# Substitutions in a minibinder against a cyclic nucleotide-binding protein

The surface covered by this binder ran along a helical stretch of the target, rich in leucine, methionine and aromatic side chains, and extended onto neighboring strands and loops. The target was a cyclic nucleotide-binding domain-containing protein from Myxococcota, and the binder was an 81-residue design with three helices.

Target sequence: MARPPTPKLTPEHLADIGLFGGLSRATLETLAASLPTTRIEAGEMVVEEGDLSTQMFVVVAGELEVIKKGESGGDVRVAVLGPGDWFGEMSIIDVQPRSASVRAVAPTLVLSVTAEHVESLLYRRDMKDYALFVMNIARELSRRLRVADGILAQFYAALSTRYGSGPRQR

Starting binder sequence: SEFRRALEMLETQHTDKQVERYRALFEKAYDRIFEVSDDEDNEEEARELKEILAAMSERVQSRMEQHSRLIREMREELDKQ

Folding the sequences together gives this model.
């Protein structure tokens, strides 16, 4: 039985994704028409650690897990990605090996963005929309760092309580 | 231990190489805006975008530096154990 083709997203779908927030209607229409989407089945890999990173991915629906090979030989989950999240944005700058593998936890729809897409559809086309795209990345990075630092501070506090009672606490 | 594992996970997400590449992304945006500012029709918009991008870039860099400091402090605390 033939699979139905993966439909293109609408400009309205893209507008709800933080990465594309504030972009002009004309740009959203162009992105919706140009950016490919891919369906990934649960358990399938989207990228593998060590492969060259040639595109970023945006989760439209579903759930991905970021994993690395652990010291014990098993996989270690580093992060979970849901709708509106993205990874691999540095492929916009240059080609580098993937630092981790990404696997679908559930059936997932992703949107692909390459450096050429950014160059031709944003950078060359509209300076304002290109700047907004970079600002959306910056805003999300700042949010991720704030969350990560909060988690780290909680672990640091717990560490100091649990192990910091060595020769100095009293 | 669980703390060492958590630290390794967080370090994987925000490496020094990633910081430099984010900086390069911001610089490319600055360069593009600079190219447009030679066009008289875009001078005010370009100036406004430069100001906003600079403020966001500074905030992100400051937060990255704070993150790096927290990682270093936690690693130093673990070394005391």
């Amino acid at each position: 039985m033939a699979r139905p083709p993966t439909p293109k997203l609408t400009p309205e779908h893209l507008a709800d994704i933080g990465l594309f927030g504030g972009l002009s209607r004309a740009t959203l229409e162009t992105l919706a028409a140009s950016l490919p989407t891919t369906r990934i089945e649960a358990g399938e890999m989207v990228v593998e650690e060590g492969d060259l990173s040639t595109q970023m991915f945006v989760v439209v629906a579903g759930e991905l897990e970021v994993i690395k090979k652990g010291e014990s030989g098993g996989d270690v989950r580093v992060a979970v990605l849901g709708p509106g999240d993205w990874f691999g944005e540095m492929s916009i700058i240059d080609v580098q090996p993937r630092s981790a593998s990404v696997r679908a936890v559930a059936p997932t729809l992703v949107l692909s963005v390459t450096a050429e897409h950014v160059e031709s559809l944003l950078y060359r086309r509209d300076m304002k929309d290109y700047a907004l795209f970079v600002m959306n990345i910056a805003r999300e990075l700042s949010r991720r760092l704030r969350v990560a630092d909060g988690i780290l501070a909680q672990f640091y506090a717990a560490l100091s309580t649990r192990y910091g009672s060595g020769p100095r606490q009293r | 231990s669980e703390f060492r594992r958590a630290l390794e996970m967080l370090e994987t997400q925000h490496t020094d190489k990633q910081v430099e590449r984010y900086r390069a992304l911001f610089e490319k945006a600055y360069d593009r805006i600079f190219e447009v500012s030679d066009d008289e029709d875009n001078e005010e918009e370009a100036r406004e975008l430069k100001e906003i991008l600079a403020a966001m870039s500074e905030r992100v860099q400051s937060r990255m530096e704070q993150h790096s400091r927290l990682i270093r402090e936690m690693r130093e605390e673990l070394d005391k154990q």

All structures and effects on binding described here were computed, and none was measured in a laboratory. Each step made one or more substitutions in the best design so far and was compared with that design.

## Step 1: F3L

Binder F3, near the start of helix 1, rested against target F155, A158 and L159. Replacing it with leucine left predicted binding about the same. Of those partners, leucine kept only F155, while binder R32 gained a hydrogen bond to the backbone of target R124. The ring's longer reach appeared dispensable, but the substitution was not kept.

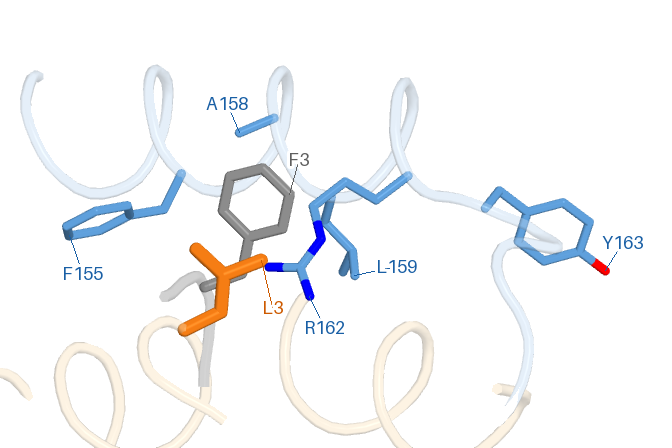
F3L beside target F155, A158 and L159, with the old side chain in gray, the new one in orange and target residues in blue. In every panel, a dashed line is a polar contact in that particular model; the description keeps to bonds found in a majority of the models.

## Step 2: E35M/E45A/M64F

Binder E35 in helix 2 and E45 in helix 3 only grazed target Y123 and K128, respectively, while binder M64 in helix 3 lay against target L141 and L145. The calculation disfavored the combination, and it was dropped. No reliable pose emerged. A rigid ring may have fitted poorly at position 64, but the glutamate replacements could also have been responsible.

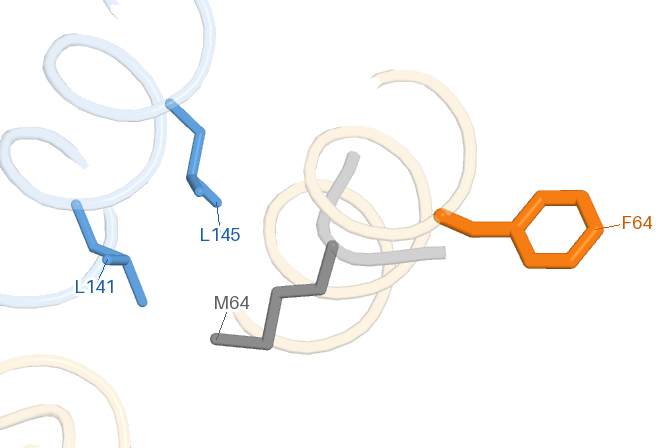
M64F near target L141 and L145, with the variant laid onto the earlier design's pose.

## Step 3: H67M

In helix 3, binder H67 touched target L145 and hydrogen-bonded to target D149. The methionine variant was predicted to bind more tightly and became the best design so far.

Methionine spread across target L145, A148, D149 and L152. Among other adjustments, binder L10 reached target I151, and binder R63 exchanged its hydrogen bond to target S142 for a salt bridge with target D149. A flexible, nonpolar side chain probably suited this leucine-rich patch, especially as the aspartate found another polar partner.

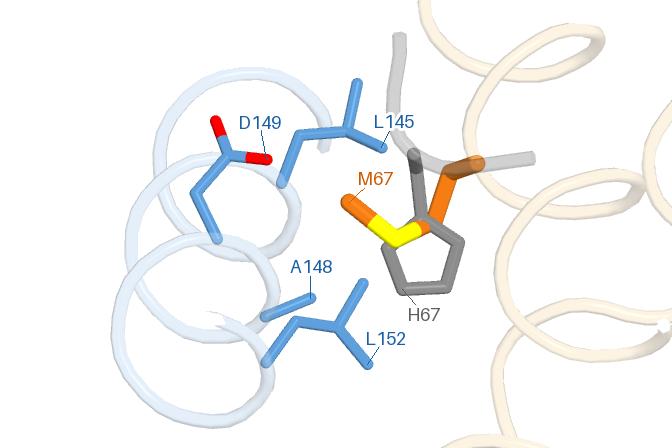
H67M with target L145, A148, D149 and L152.

## Step 4: F3Y/E8Q/F26Y

Binder F3 contacted target F155 and A158. Binder E8, also in helix 1, hydrogen-bonded to the backbone of target E71 despite their like charges, and binder F26 in helix 2 met target V134 and A138. Together the substitutions were expected to reduce affinity greatly, so none was kept.

The variant could not be placed with confidence. One possible cause was the new hydroxyl at position 26, since burying a polar group against nonpolar residues is costly, but that change was not isolated.

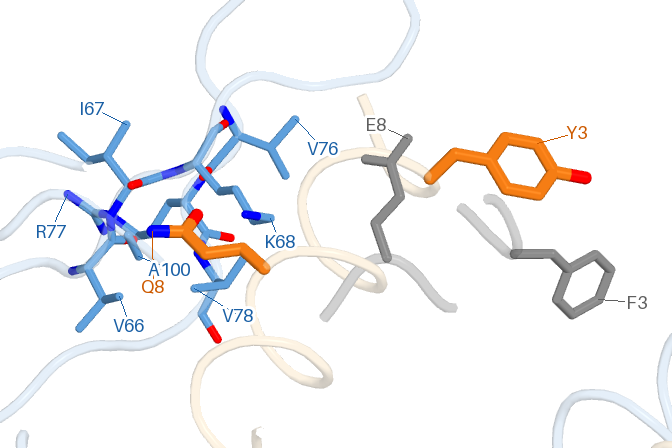
F3Y and E8Q laid onto the earlier pose, with target residues including K68, V76 and V78.

## Step 5: R32E

Binder R32 in helix 2 lay against target Y123, M127 and Y130 and donated a hydrogen bond to the Y123 backbone. Reversing its charge was expected to hurt binding severely, and arginine stayed.

There was no dependable pose to inspect. Glutamate is shorter and cannot donate that hydrogen bond, and it may also have been repelled by nearby target E119.

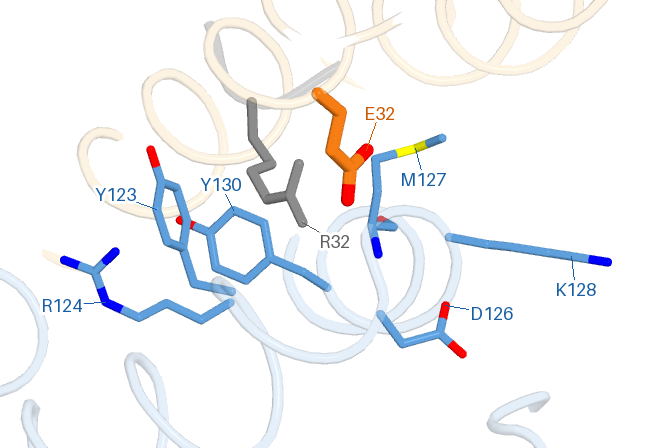
R32E laid onto the earlier pose, near target Y123, M127 and Y130.

## Step 6: L78Y

Binder L78, near the end of helix 3, had no consistent target contact in the best design so far. Tyrosine was superior by the score and was carried forward. It made no consistent contact either, and the only new feature was that binder R63 approached the like-charged target R146. The contacts did not explain the gain.

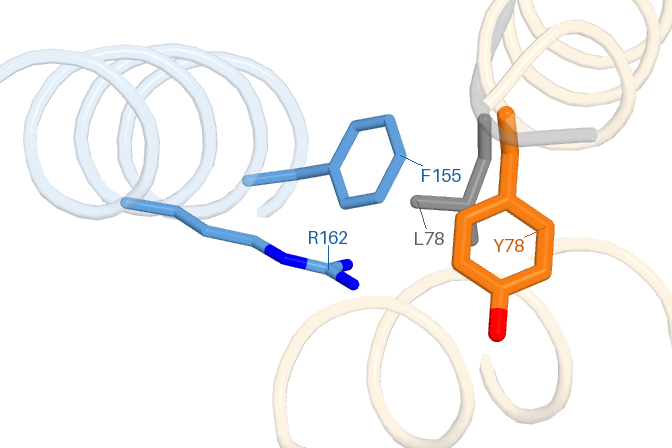
L78Y with target F155 and R162.

## Step 7: M9Q/R21M/F26L

Binder M9 in helix 1 touched target V78. In helix 2, binder R21 lay on target M90, formed a salt bridge with D94 and hydrogen-bonded to Q96, while binder F26 covered target V134 and A138. The variant was predicted to bind far more weakly and was discarded.

Its placement was uncertain. Lost nonpolar packing at positions 9 and 26, or lost polar bonds at 21, could each have contributed. As in step 4, a large loss accompanied replacement of F26, which was suggestive but not proof.

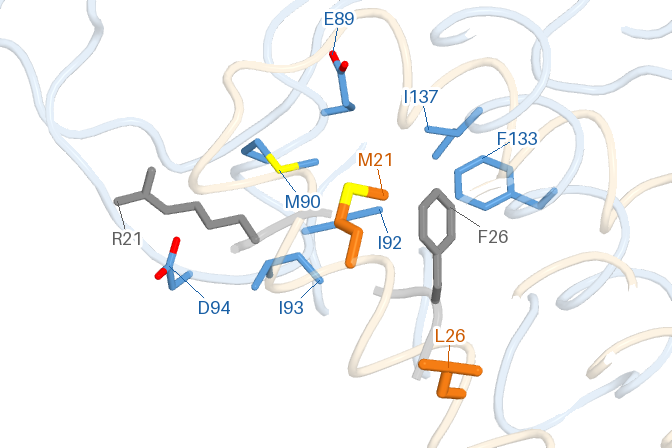
R21M and F26L laid onto the earlier pose, with target residues including M90, D94 and I137.

## Step 8: A6I/M67K

Binder A6 in helix 1 touched target F155, and binder M67 occupied the patch formed by target L145, A148, D149 and L152. This pair was strongly disfavored by the calculation and was not retained.

The pose shifted. The lysine contacted target V78 and I151 and hydrogen-bonded to the V78 backbone, while the isoleucine found no lasting partner. Binder L10 lost target I151, and binder R21 lost target Q96. A charge was plausibly unwelcome in the largely nonpolar patch, although added bulk at position 6 may also have moved the binder.

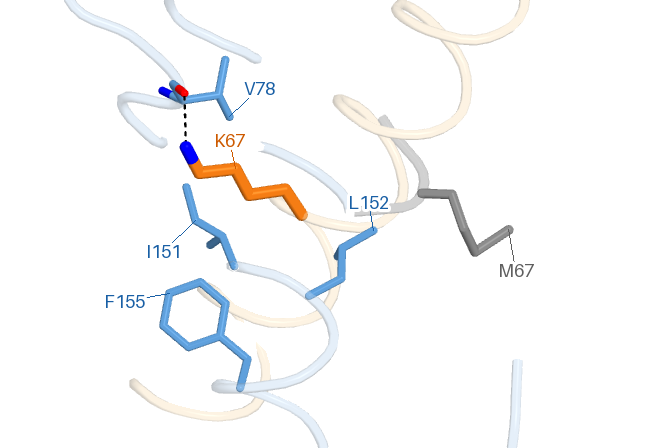
M67K with target V78, I151, L152 and F155, the old binder laid onto the new pose.

## Step 9: I52E/M64L

Both positions were in helix 3, where binder I52 touched target M135 and binder M64 touched target L145. The pair was expected to enhance affinity, and both substitutions were kept.

Each new residue retained its predecessor's partner, but binder R63 no longer sat close to target R146. Reduced repulsion or a better fit of leucine may have contributed, though the two substitutions could not be separated.

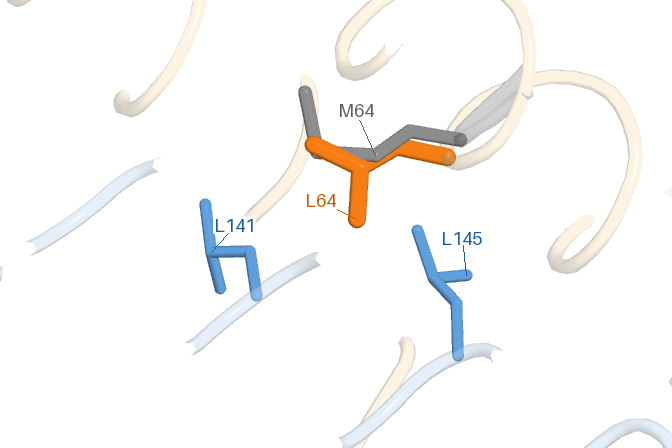
M64L beside target L141 and L145.

## Step 10: L10Q

Binder L10 in helix 1 nestled against target A148, I151 and L152. With glutamine there, the design was predicted to bind much more weakly, so leucine remained.

Glutamine touched only target L152, and binder T12 and Q13 both lost their hold on target V78. A polar amide probably suited this hydrophobic patch poorly and loosened the adjoining part of the helix.

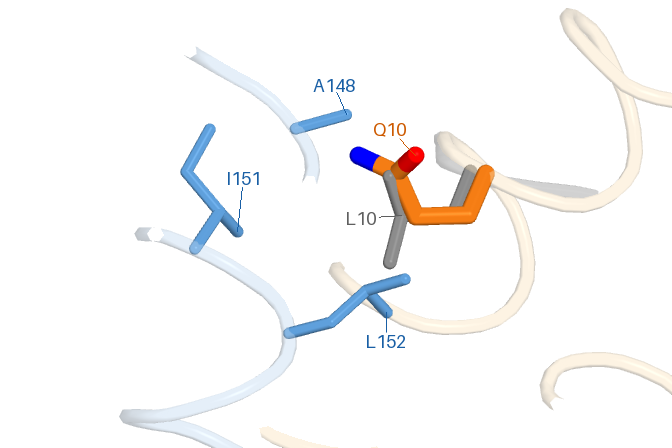
L10Q with target A148, I151 and L152.

## Step 11: H14F/R21G/M74A

Binder H14, in the loop after helix 1, touched target A148. Binder R21 engaged target M90, D94 and Q96, and binder M74 in helix 3 met target L152 and F155. The calculation favored the combination, which became the best design so far.

Phenylalanine covered target R144, L145 and A148, whereas glycine made hardly any contact. Alanine sat against target F155 and Y156, with a hydrogen bond from its backbone to Y156. Elsewhere, binder F26 reached target L141, binder Y78 reached target F155, and binder R32 formed a salt bridge with target E119, although binder Q13 and L25 lost contacts.

Broader nonpolar packing may have outweighed the losses, but no single substitution could be credited. The salt bridge from binder R21 was evidently not essential in this setting.

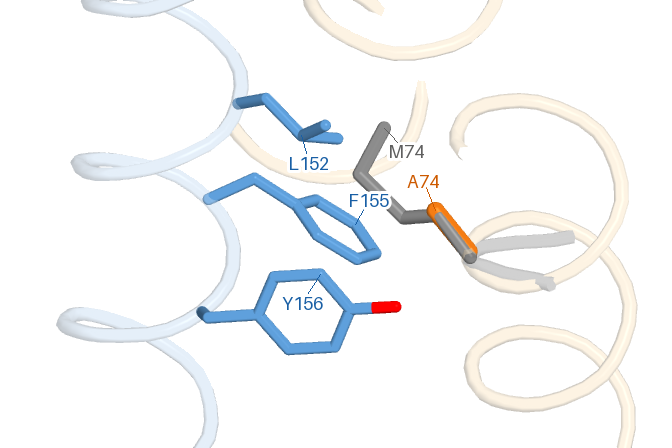
M74A with target L152, F155 and Y156.

## Step 12: Y22E/R32N/I33S

Along helix 2, binder Y22 hydrogen-bonded to target E89 and lay on M90 and L141. Binder R32 paired with target E119 and touched Y123, and binder I33 met target M127 and A131. The variant was far inferior by the score and was dropped.

Glutamate placed a negative charge beside target E89. Asparagine hydrogen-bonded to target Y123 but lost the salt bridge, and serine kept only target M127. Repulsion and reduced packing were likely causes, in unknown proportions.

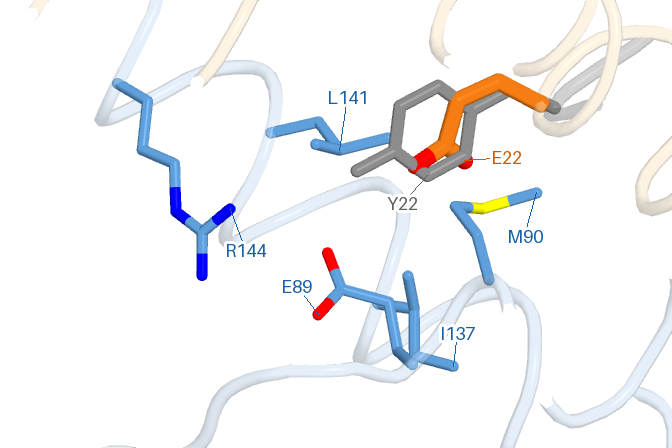
Y22E with target residues including E89, M90 and L141.

## Step 13: L70Q

Binder L70 in helix 3 leaned on target L152. Glutamine was expected to make little difference and was not adopted. It kept the same contact, which suggested that this position tolerated polarity better than position 10, even though both touched target L152.

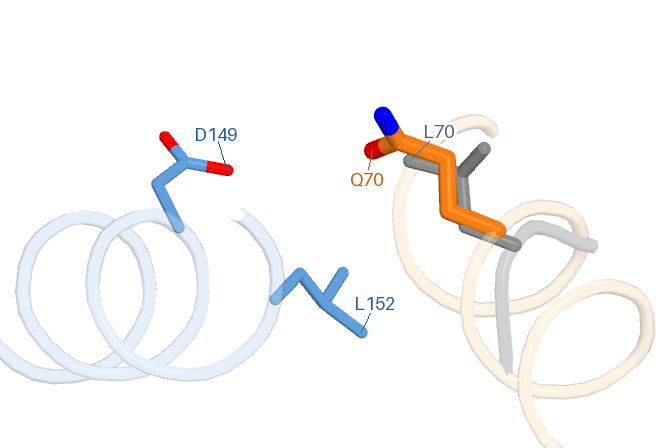
L70Q beside target D149 and L152.

## Step 14: L10Y/T12Q/L25Y

In helix 1, binder L10 contacted target A148, I151 and L152, and binder T12 touched target K68 and V78. Binder L25 in helix 2 met target I93 and I137. These substitutions were expected to hurt and were left behind.

Binder Y10 kept the leucine's partners, and binder Q12 added a hydrogen bond to target K68. Binder Y25 touched target I92, I93 and V134 but lost I137. The larger rings may have fitted less comfortably, though the contacts gave no clear explanation.

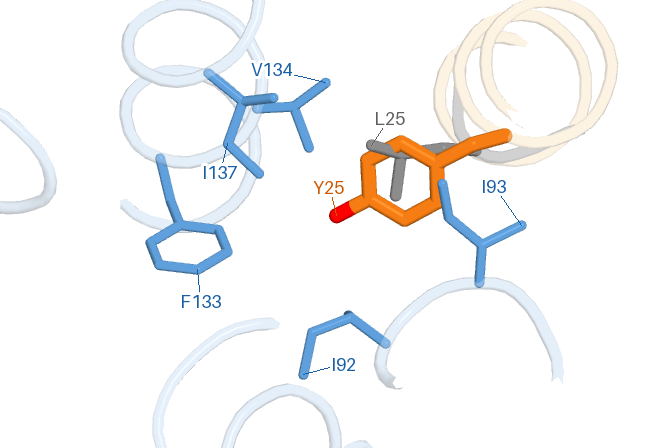
L25Y with target I92, I93, F133, V134 and I137.

## Step 15: E8L/T12V

Binder E8 sat near the like-charged target E71, and binder T12 rested on target K68 and V78. Predicted affinity was essentially unchanged, so neither substitution was carried forward.

Leucine reached target V76, and valine added contact with target A100 and a backbone hydrogen bond to target S99. Other contacts appeared too, but binder F26 lost target L141 and binder R32 lost its salt bridge. Gains and losses may have cancelled.

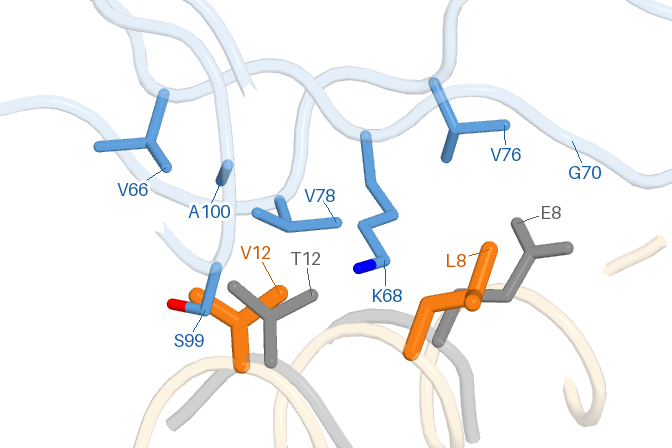
T12V and E8L with target residues including K68, V76, V78, S99 and A100.

## Step 16: K17R

Binder K17 in helix 2 touched target Q96. The calculation had no clear preference between lysine and arginine, and lysine stayed. Arginine kept the same partner, as might be expected of a conservative exchange. New contacts from binder E45 and L49 to target K128 and M135, respectively, brought no evident benefit.

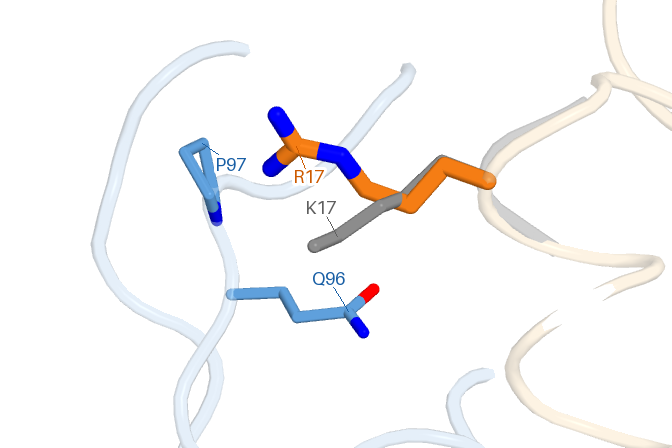
K17R beside target Q96 and P97.

## The resulting design

The best design overall came from step 11 and carried H14F/R21G/I52E/M64L/H67M/M74A/L78Y. It was far superior to the starting design by the score, and its interface was predicted with confidence.

Final binder sequence: SEFRRALEMLETQFTDKQVEGYRALFEKAYDRIFEVSDDEDNEEEARELKEELAAMSERVQSRLEQMSRLIREAREEYDKQ

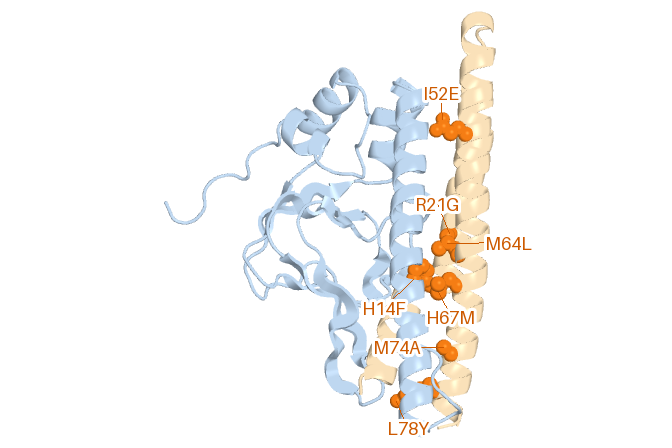
The whole final complex, with the target in pale blue, the binder in pale orange and side chains that differ from the start as orange spheres.

## What the predictions favored for this target

The predictions favored nonpolar side chains against target L145, A148, I151 and L152. Leucine at binder position 10 and methionine at 67 had the clearest support, each from a single substitution. Binder F14, L64 and a small A74 extended this surface, although they were favored only within combinations. Tyrosine was preferred at binder position 78 for no evident structural reason.

On helix 2, the calculation favored arginine at position 32, lying against target Y123 and within reach of target E119. Grouped substitutions gave weaker evidence for keeping binder Y22 as a hydrogen-bond partner of target E89, and binder L25, F26 and I33 as nonpolar packing residues.

The clearest things to avoid were a polar amide at binder position 10 and a negative charge at 32. Lysine at 67, glutamate at 22 and aromatic rings at 10, 25 or 64 appeared only in disfavored combinations. Binder positions 3, 8, 12, 17 and 70 tolerated some change without predicted gain, and extra contacts alone were no guarantee of tighter predicted binding.